# Redesigning an antibody against a ClpS core domain protein

The target was an adaptor protein ClpS core domain-containing protein from unclassified Acidobacteriota.

Target sequence: MAGTTLDTDIDRSAKDDLSKLYHVIILNDDDHTFEYVIEMLQAIFGLPYATALAHTVEADSTGSSIVFTTTLKEAEHKRDQIHAYGPDWRLPHSRGSVAALVERAK

Starting antibody Fv, with the heavy chain (HC) and light chain (LC) each numbered sequentially: VH: EVQLVQSGAEVKKPGSSVKVSCKASGGSIIYSQNSWVRQAPGQGLEWMGVITPLVDFTNYAQKFQGRVTITADESTSTAYMELSSLRSEDTAVYYCARRPYDFETGRNEPYWGQGTLVTVSS VL: NFMLTQPHSVSESPGKTVTISCTRSSGERFGYSLQWYQQRPGSAPTTVIYDASYRFSGVPDRFSGSIDSSSNSASLTISGLKTEDEADYYCQSRDSSRNIYVFGGGTKLTVL

Computed backbone of the complex, before any changes:
């Protein structure tokens, strides 16, 4: 009977982690063109153009947009990809990426 | 190319309401940002508010909160601005401005309507 | 609450270059949200520059927009000045903290 209890504990821990979802949220700023945000969302998340446009418009209008929902590790990876996308080359005053957050969806 | 045509001039009494329309000759209103701007005689441009139908968003300048309502009708590609409790200082030309999203370029150039004169006199 | 300040008037001779400034009140640097509009007497405004430096379709390249992020200032530059450029010019930007748009007071350009 020795291996069974250990497998049960591992399953419960993995189940708890996988049952929790997290939002990847982009924040509005004045440092990035619509073109940049749309391209970035398509490159990182593979979104259709119309979906990327809708998120860009939402962030611009309301201050933020939930662009992706996934497990914590994947959400943090996507946030890091957003932060690594760099400044908007169309704007000489652009200093870095779009700001992104990871928040628990609940 | 987008042409914006606004409703005709209106003369109103204090305390009444006015509703100005702005119809586009082309493009979808859902994929656009629609703003209203007014200009009193001899004065500059004053931003009143915006509607962004794609994301069901509306916002107004503080000065007009509670008196202005901006709406959009997708079936007619028409934006509306209604201003209530009119006073003599609301006498102005009211402009619509629309920024349609161009799917080919990703740009949204601002277009202007011809303006609607609203005169509030007792 | 931020404000956009423009000179009340500027003048220059045909063929010369004029610069119209738009200065943001204290706070963060100028961002991407910057439009320039032209209004001739008795007419509706028309767009010259949007999103800092993009020219509206059909606007000649002698019109240009720029932002100096170090001084929190923006400029509309008109080179090769023509008499038809005589108009009122307004800048517009977003107040991101209140999510509203603000116009400058306008600049009357006279071409002598």
């Amino acid at each position: 009977m020795a291996g069974t209890t250990l497998d049960t504990d591992i399953d419960r821990s993995a189940k708890d982690d996988l049952s929790k979802l997290y939002h990847v949220i982009i924040l509005n700023d004045d440092d990035h063109t619509f073109e940049y945000v749309i391209e970035m969302l398509q490159a990182i998340f593979g979104l259709p153009y119309a979906t990327a446009l809708a998120h860009t418009v939402e962030a611009d209008s309301t201050g933020s947009s939930i662009v992706f929902t996934t497990t914590l590790k994947e959400a943090e990876h996507k946030r890091d990809q957003i932060h690594a996308y760099g400044p908007d080359w169309r704007l000489p005053h652009s200093r870095g990426s779009v700001a992104a957050l990871v928040e628990r969806a609940k | 190319e987008v042409q914006l045509v606004q409703s005709g001039a209106e003369v109103k009494k204090p305390g009444s309401s006015v509703k100005v329309s702005c119809k586009a000759s082309g493009g979808s209103i859902i994929y656009s940002q629609n703003s209203w701007v007014r200009q009193a005689p001899g004065q500059g441009l004053e931003w009143m508010g915006v509607i962004t139908p794609l994301v069901d968003f509306t916002n107004y300048a503080q000065k007009f909160q509670g008196r202005v309502t901006i709406t959009a009708d997708e079936s007619t590609s028409t934006a509306y601005m209604e201003l209530s409790s009119l006073r003599s200082e609301d006498t102005a030309v009211y402009y619509c401005a629309r920024r349609p999203y161009d799917f080919e370029t990703g740009r949204n150039e601002p277009y202007w309507g011809q303006g609607t004169l609203v005169t509030v006199s007792s | 609450n931020f404000m956009l300040t423009q000179p009340h008037s500027v003048s220059e001779s045909p063929g010369k270059t004029v610069t119209i400034s738009c200065t943001r009140s204290s706070g963060e640097r100028f961002g991407y949200s910057l439009q320039w509009y032209q209004q001739r007497p008795g007419s509706a405004p028309t767009t010259v520059i949007y999103d800092a430096s993009y020219r509206f379709s059909g606007v000649p390249d002698r019109f240009s927009g720029s932002i100096d992020s170090s001084s929190n200032s923006a400029s509309l530059t008109i080179s090769g000045l023509k008499t038809e450029d005589e108009a009122d010019y307004y800048c517009q930007s977003r107040d991101s903290s209140r999510n509203i748009y603000v116009f400058g007071g306008g600049t009357k350009l006279t071409v002598l």

Every structure and binding outcome here was predicted by computer, and none was measured.

## 1. HC T52L/LC R29S

The first candidate, HC T52L/LC R29S, was a far poorer predicted binder than the starting design, which remained the current lead. LC R29 had formed a salt bridge with target D31 while lying against the like-charged target R95, and HC T52 had grazed target V57 and S61. Serine cannot keep that bridge, and leucine may have crowded the target helix. The candidate could not be placed reliably on the target, so both explanations are inferences.

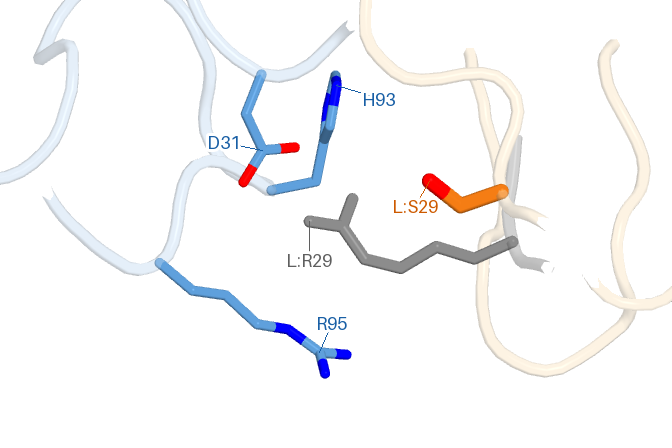
LC R29S overlaid on the lead's pose, with the old side chain gray, the new one orange, and target D31, H93 and R95 blue. In every panel, a dashed line is a polar contact in that particular model; only those that persist from model to model count as bonds in the text.

## 2. LC R29D/S96Y

LC R29D/S96Y also gave a much poorer predicted binder, with no dependable bound structure. Aspartate put a negative charge where arginine had paired with target D31, and a bulky tyrosine replaced the serine that had hydrogen bonded to target D30. Repulsion from this acidic loop was a plausible cause, though the two effects could not be separated.

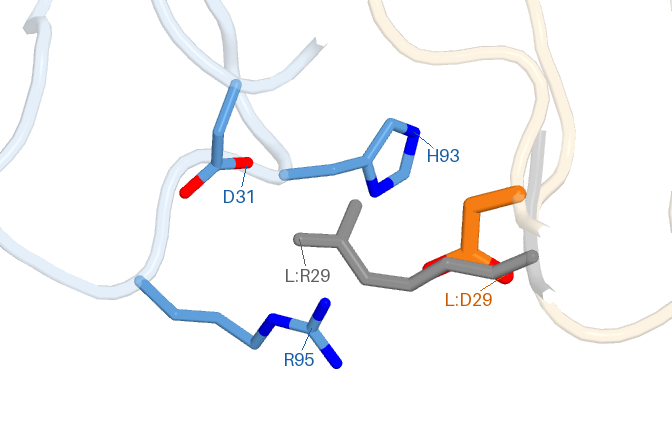
LC R29D beside target D31, H93 and R95.

## 3. HC V55I

With HC V55I alone, the antibody became a poorer predicted binder than the current lead. The valine had rested against V57 and E58 on a target helix, and the isoleucine's contacts were uncertain. Isoleucine is just one carbon larger and similarly hydrophobic, so the loss suggested that this spot had little room to spare.

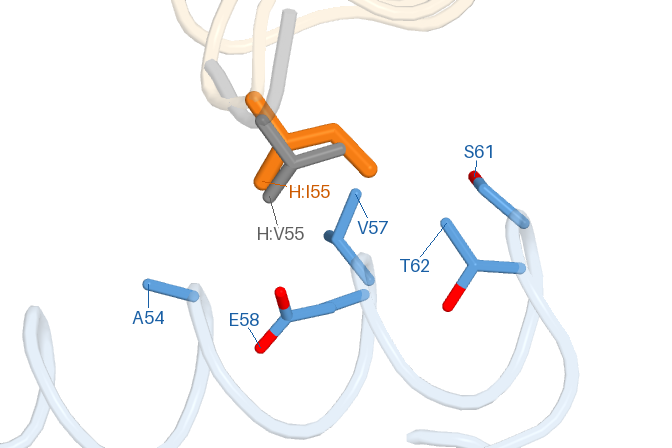
HC V55I with target A54, V57, E58, S61 and T62.

## 4. HC F103K/LC R94Y

Pairing HC F103K/LC R94Y produced a far poorer predicted binder whose position on the target was unresolved. HC F103 had leaned on target Y49 and L53, a largely hydrophobic surface with no negative charge to offer lysine. LC R94 had made salt bridges with target D30 and D60 and a hydrogen bond to the D60 backbone. A neutral tyrosine could not reproduce that charged link between loop and helix.

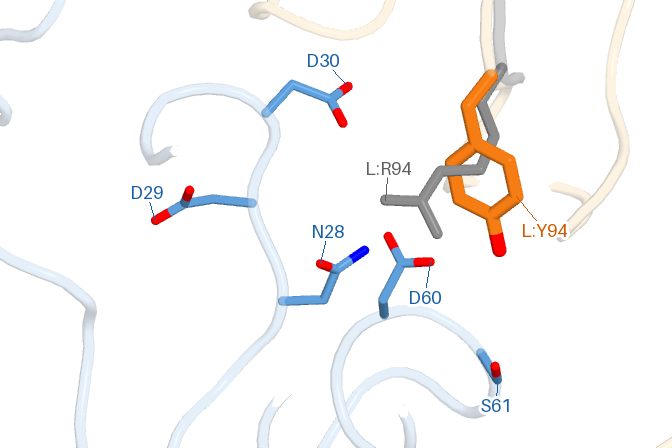
LC R94Y overlaid on the lead's pose, near target N28, D29, D30, D60 and S61.

## 5. HC F103R/LC R29M/LC N99Y

The combination HC F103R/LC R29M/LC N99Y was a poorer predicted binder by a wide margin. It brought a charge to the position facing target Y49 and L53, removed the charge paired with target D31, and put a ring in place of the asparagine that had hydrogen bonded to the backbone of target S61. Any of these could have hurt, and no trustworthy complex emerged to distinguish them.

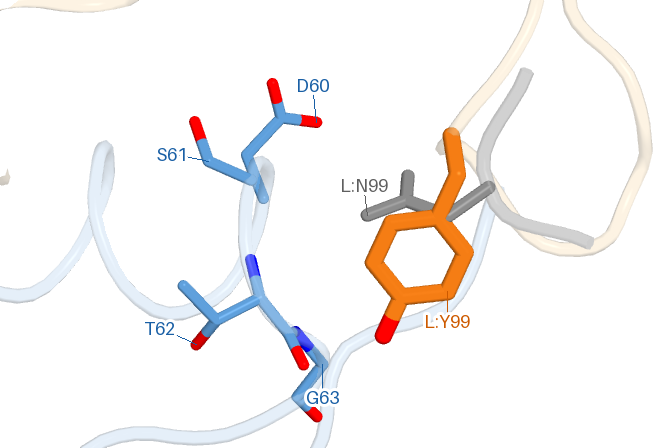
LC N99Y next to target D60, S61, T62 and G63.

## 6. HC F103W/LC S33Y/LC R94Y

Next came HC F103W/LC S33Y/LC R94Y, a much poorer predicted binder than the current lead. Tryptophan kept an aromatic ring for target Y49 and L53 but enlarged it, and tyrosine added bulk where LC S33 had only brushed target D30. LC 94 again lost the charge that had engaged target D30 and D60. With the new contacts uncertain, crowding and lost salt bridges were both possible causes.

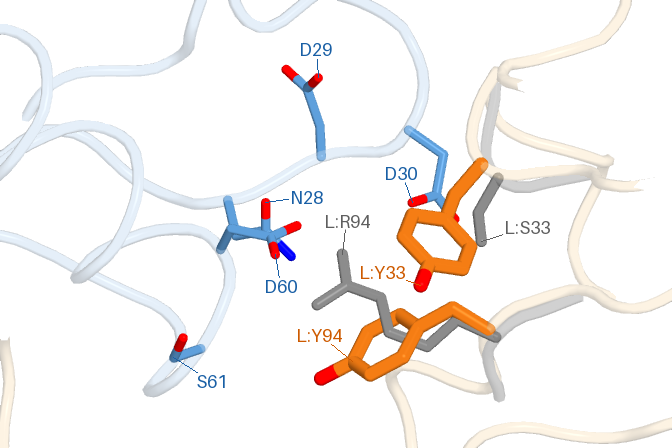
LC S33Y/R94Y overlaid on the lead's pose, with target N28, D29, D30, D60 and S61.

## 7. HC V55H

The single replacement HC V55H made a far poorer predicted binder, which did not settle into a clear pose. Histidine is larger and more polar than the valine that had sat against target V57 and E58. Together with the milder loss from isoleucine, this pointed to a preference for a compact, nonpolar side chain.

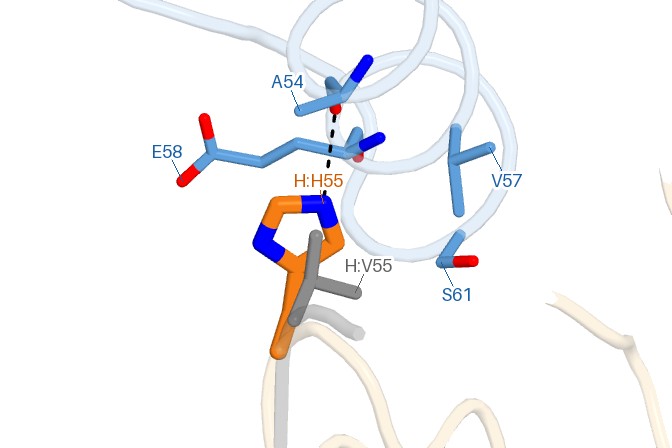
HC V55H beside target A54, V57, E58 and S61.

## 8. HC T52S/LC R94Y

HC T52S/LC R94Y was likewise a much poorer predicted binder. Serine merely removed a methyl group from a residue in faint contact with target V57 and S61. Losing the LC R94 salt bridges to target D30 and D60 seemed the likelier cause, although there was no reliable structure to confirm it.

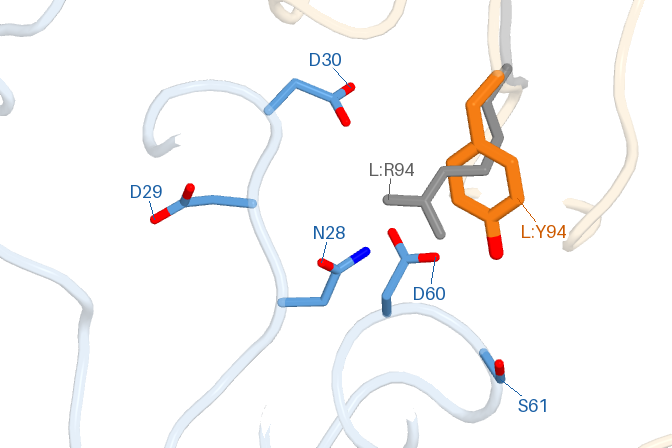
LC R94Y superimposed on the lead's pose, among target N28, D29, D30, D60 and S61.

## 9. LC F30I/R94Y

A candidate carrying LC F30I/R94Y came out as a far poorer predicted binder, again without a credible placement. LC F30 had only skimmed target H93, so its replacement gave up little direct contact. Suspicion fell once more on removing the arginine between target D30 and D60.

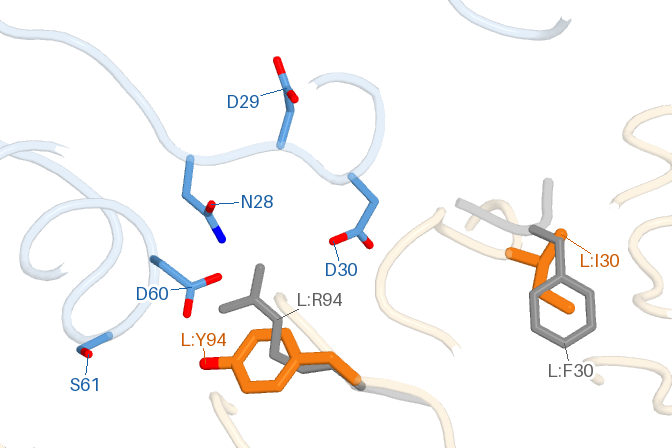
LC F30I/R94Y overlaid on the lead's pose, with target N28, D29, D30, D60 and S61.

## 10. LC N99D

On its own, LC N99D yielded a much poorer predicted binder. The asparagine had hydrogen bonded to the backbone of target S61. Aspartate has nearly the same shape, but its side chain cannot donate a hydrogen bond, and it brings a negative charge near target D60. Its contacts could not be established, but the result suggested a problem of chemistry more than size.

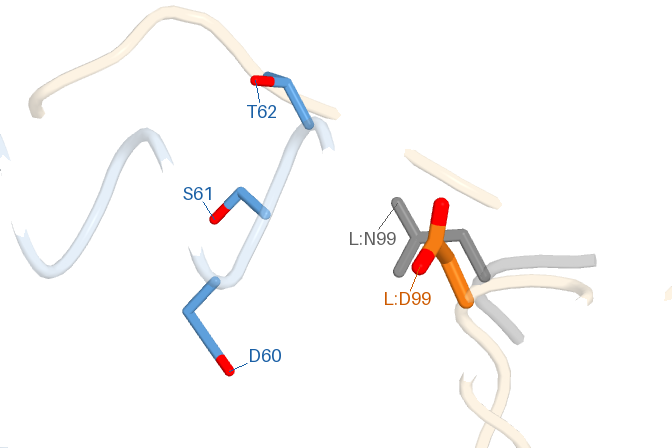
LC N99D near target D60, S61 and T62.

## 11. LC S96R

LC S96R was a better predicted binder than the starting design and became the current lead. Where serine had hydrogen bonded to target D30, arginine lay along target D29 and D30 and hydrogen bonded to the backbone of target N28. Its reach and positive charge probably suited this run of aspartates. The replacement was carried forward.

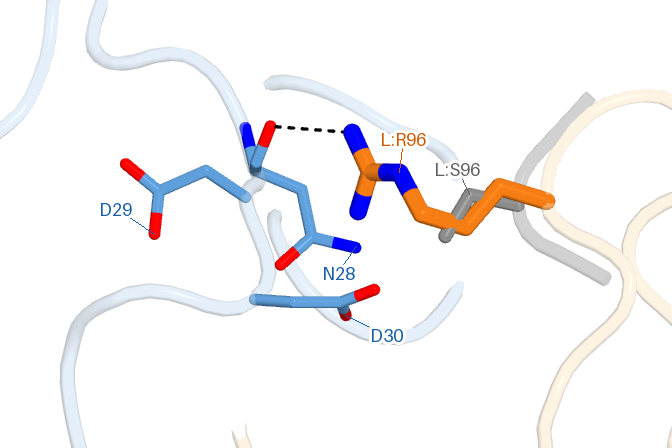
LC S96R with target N28, D29 and D30.

## 12. LC Y32W/S33T/R94Y

Added to the new lead, LC Y32W/S33T/R94Y gave a far poorer predicted binder with no well-defined complex. LC Y32 had shared a backbone-to-backbone hydrogen bond with target D30 and nestled against target D30, H32, T33 and L91. LC S33 had also touched D30, so larger residues at these positions may have disturbed a close fit. Meanwhile, LC 94 lost the arginine that held target D60 through a salt bridge and a backbone hydrogen bond.

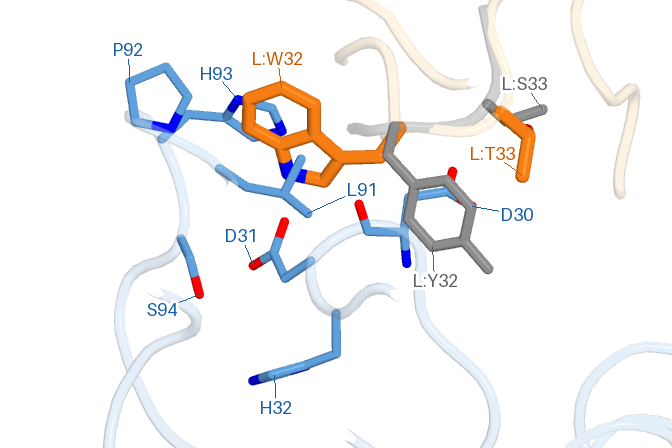
LC Y32W/S33T overlaid on the lead's pose, near target D30, D31, H32, L91 and H93.

## 13. HC N108Y/LC Y54N

HC N108Y/LC Y54N was about as good a predicted binder as the current lead, and neither replacement was kept. Tyrosine at HC 108 turned a glancing contact with target F34 into a fuller one, while the shorter asparagine at LC 54 lost touch with target T33. Elsewhere, HC Y101 gained a hydrogen bond to target Y49 but left target V57. The backbone hydrogen bond between HC F103 and target Y49 disappeared, as did the salt bridge between HC R107 and target E35. Gains and losses apparently cancelled.

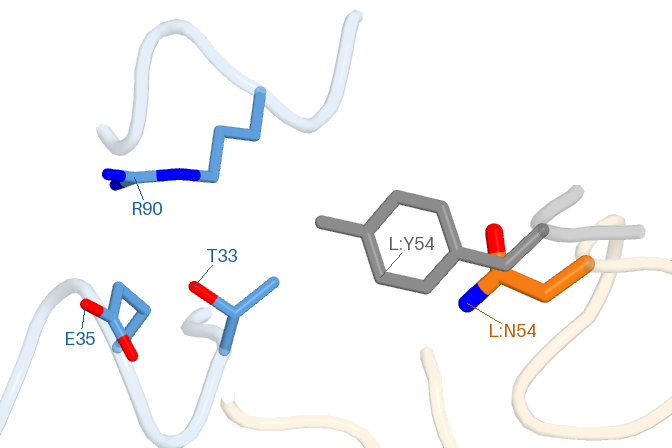
LC Y54N beside target T33, E35 and R90.

## 14. LC Y54F/N99R

With LC Y54F/N99R, the design became a better predicted binder, and both replacements joined LC S96R in the current lead. Arginine at LC 99 kept the hydrogen bond to the backbone of target S61, added others to target N28 and the D60 backbone, and rested on target T62. LC R94 also gained a hydrogen bond to target N28.

Phenylalanine at LC 54 made only light contact with target T33 and R90, where tyrosine had sat firmly against T33, and HC R107 lost its salt bridge with target E35. The arginine therefore seemed the likelier contributor, consistent with the loss caused by aspartate there, but it was not tested alone.

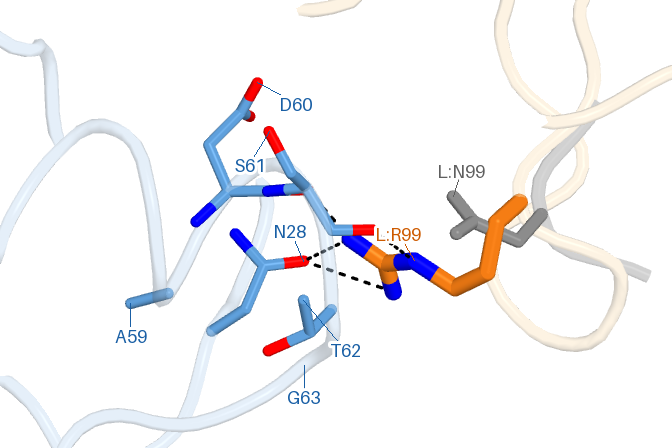
LC N99R among target N28, D60, S61 and T62.

## 15. HC S32D/L54V/F103P

HC S32D/L54V/F103P produced a better predicted binder than the current lead, and all three replacements were kept. HC 32 had no stable target contact before or after. Valine at HC 54 retained target V57 but gave up A54. Proline at HC 103 touched only target Y49, whereas phenylalanine had contacted target F34, E35, I38 and L53 and made a backbone hydrogen bond with Y49.

These reduced contacts did not explain the gain, but the surroundings also shifted. HC Y31 met target A54, HC Q33 hydrogen bonded to target D60, and HC T52 did so to target S61. HC V55 and Y101 lost contact with target V57, and LC Y32 with target H32. Smaller side chains may have let the heavy chain settle differently, though no single replacement could be credited.

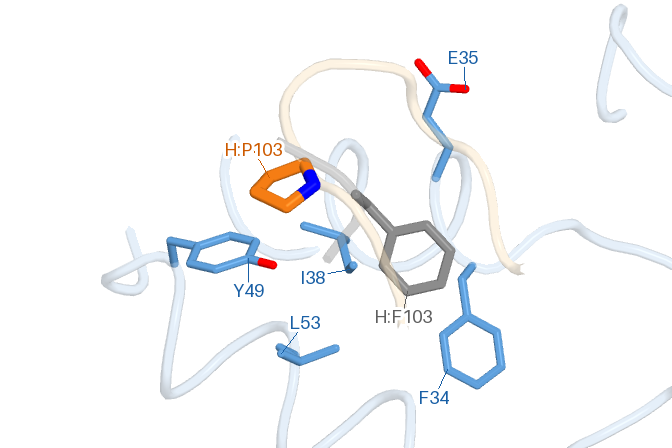
HC F103P with target F34, E35, I38, Y49 and L53.

## The resulting design

Candidate 15 was the best overall and a far better predicted binder than the start, with a confidently modelled interface. It carried HC S32D/L54V/F103P and LC Y54F/S96R/N99R.

Final sequence: VH: EVQLVQSGAEVKKPGSSVKVSCKASGGSIIYDQNSWVRQAPGQGLEWMGVITPVVDFTNYAQKFQGRVTITADESTSTAYMELSSLRSEDTAVYYCARRPYDPETGRNEPYWGQGTLVTVSS VL: NFMLTQPHSVSESPGKTVTISCTRSSGERFGYSLQWYQQRPGSAPTTVIYDASFRFSGVPDRFSGSIDSSSNSASLTISGLKTEDEADYYCQSRDRSRRIYVFGGGTKLTVL

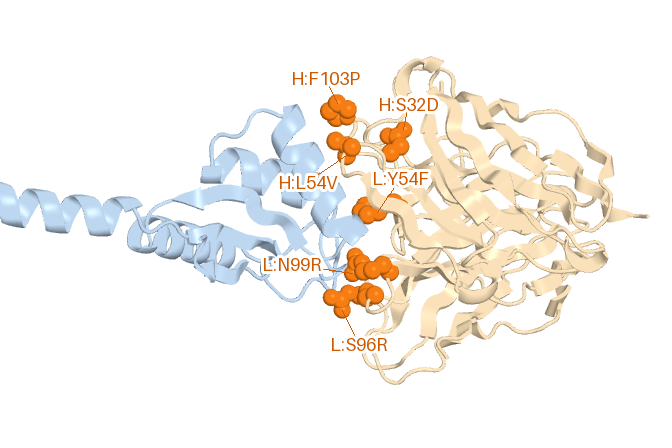
The whole final complex, with the target pale blue, the binder pale orange, and side chains that differ from the start as orange spheres.

## What this target wants from a binder

Above all, the predictions favored long, positively charged hydrogen bond donors facing the target's N28 to D31 loop and nearby D60 and S61. Arginines at LC 94, 96 and 99 filled that role, LC R29 paired with target D31, and LC Y32 held the backbone of target D30 while contacting target L91 and H93.

Along the target helices, the favored design placed compact valines at HC 54 and 55 against V57 and E58, supported by hydrogen bonds from HC Q33 and T52. Aromatic rings covered the broader surfaces: HC Y101 on target F34, I38, Y49 and L53, HC Y31 on target L53 and A54, and HC F57 on target S61 and T62. HC 103 did not need to be aromatic in this setting.

The predictions argued most directly against aspartate at LC 99 and larger side chains at HC 55. Every candidate that replaced LC R29 or R94 was also a far poorer predicted binder. Those replacements always came with others, but the pattern favored keeping positive charge opposite the target's aspartates.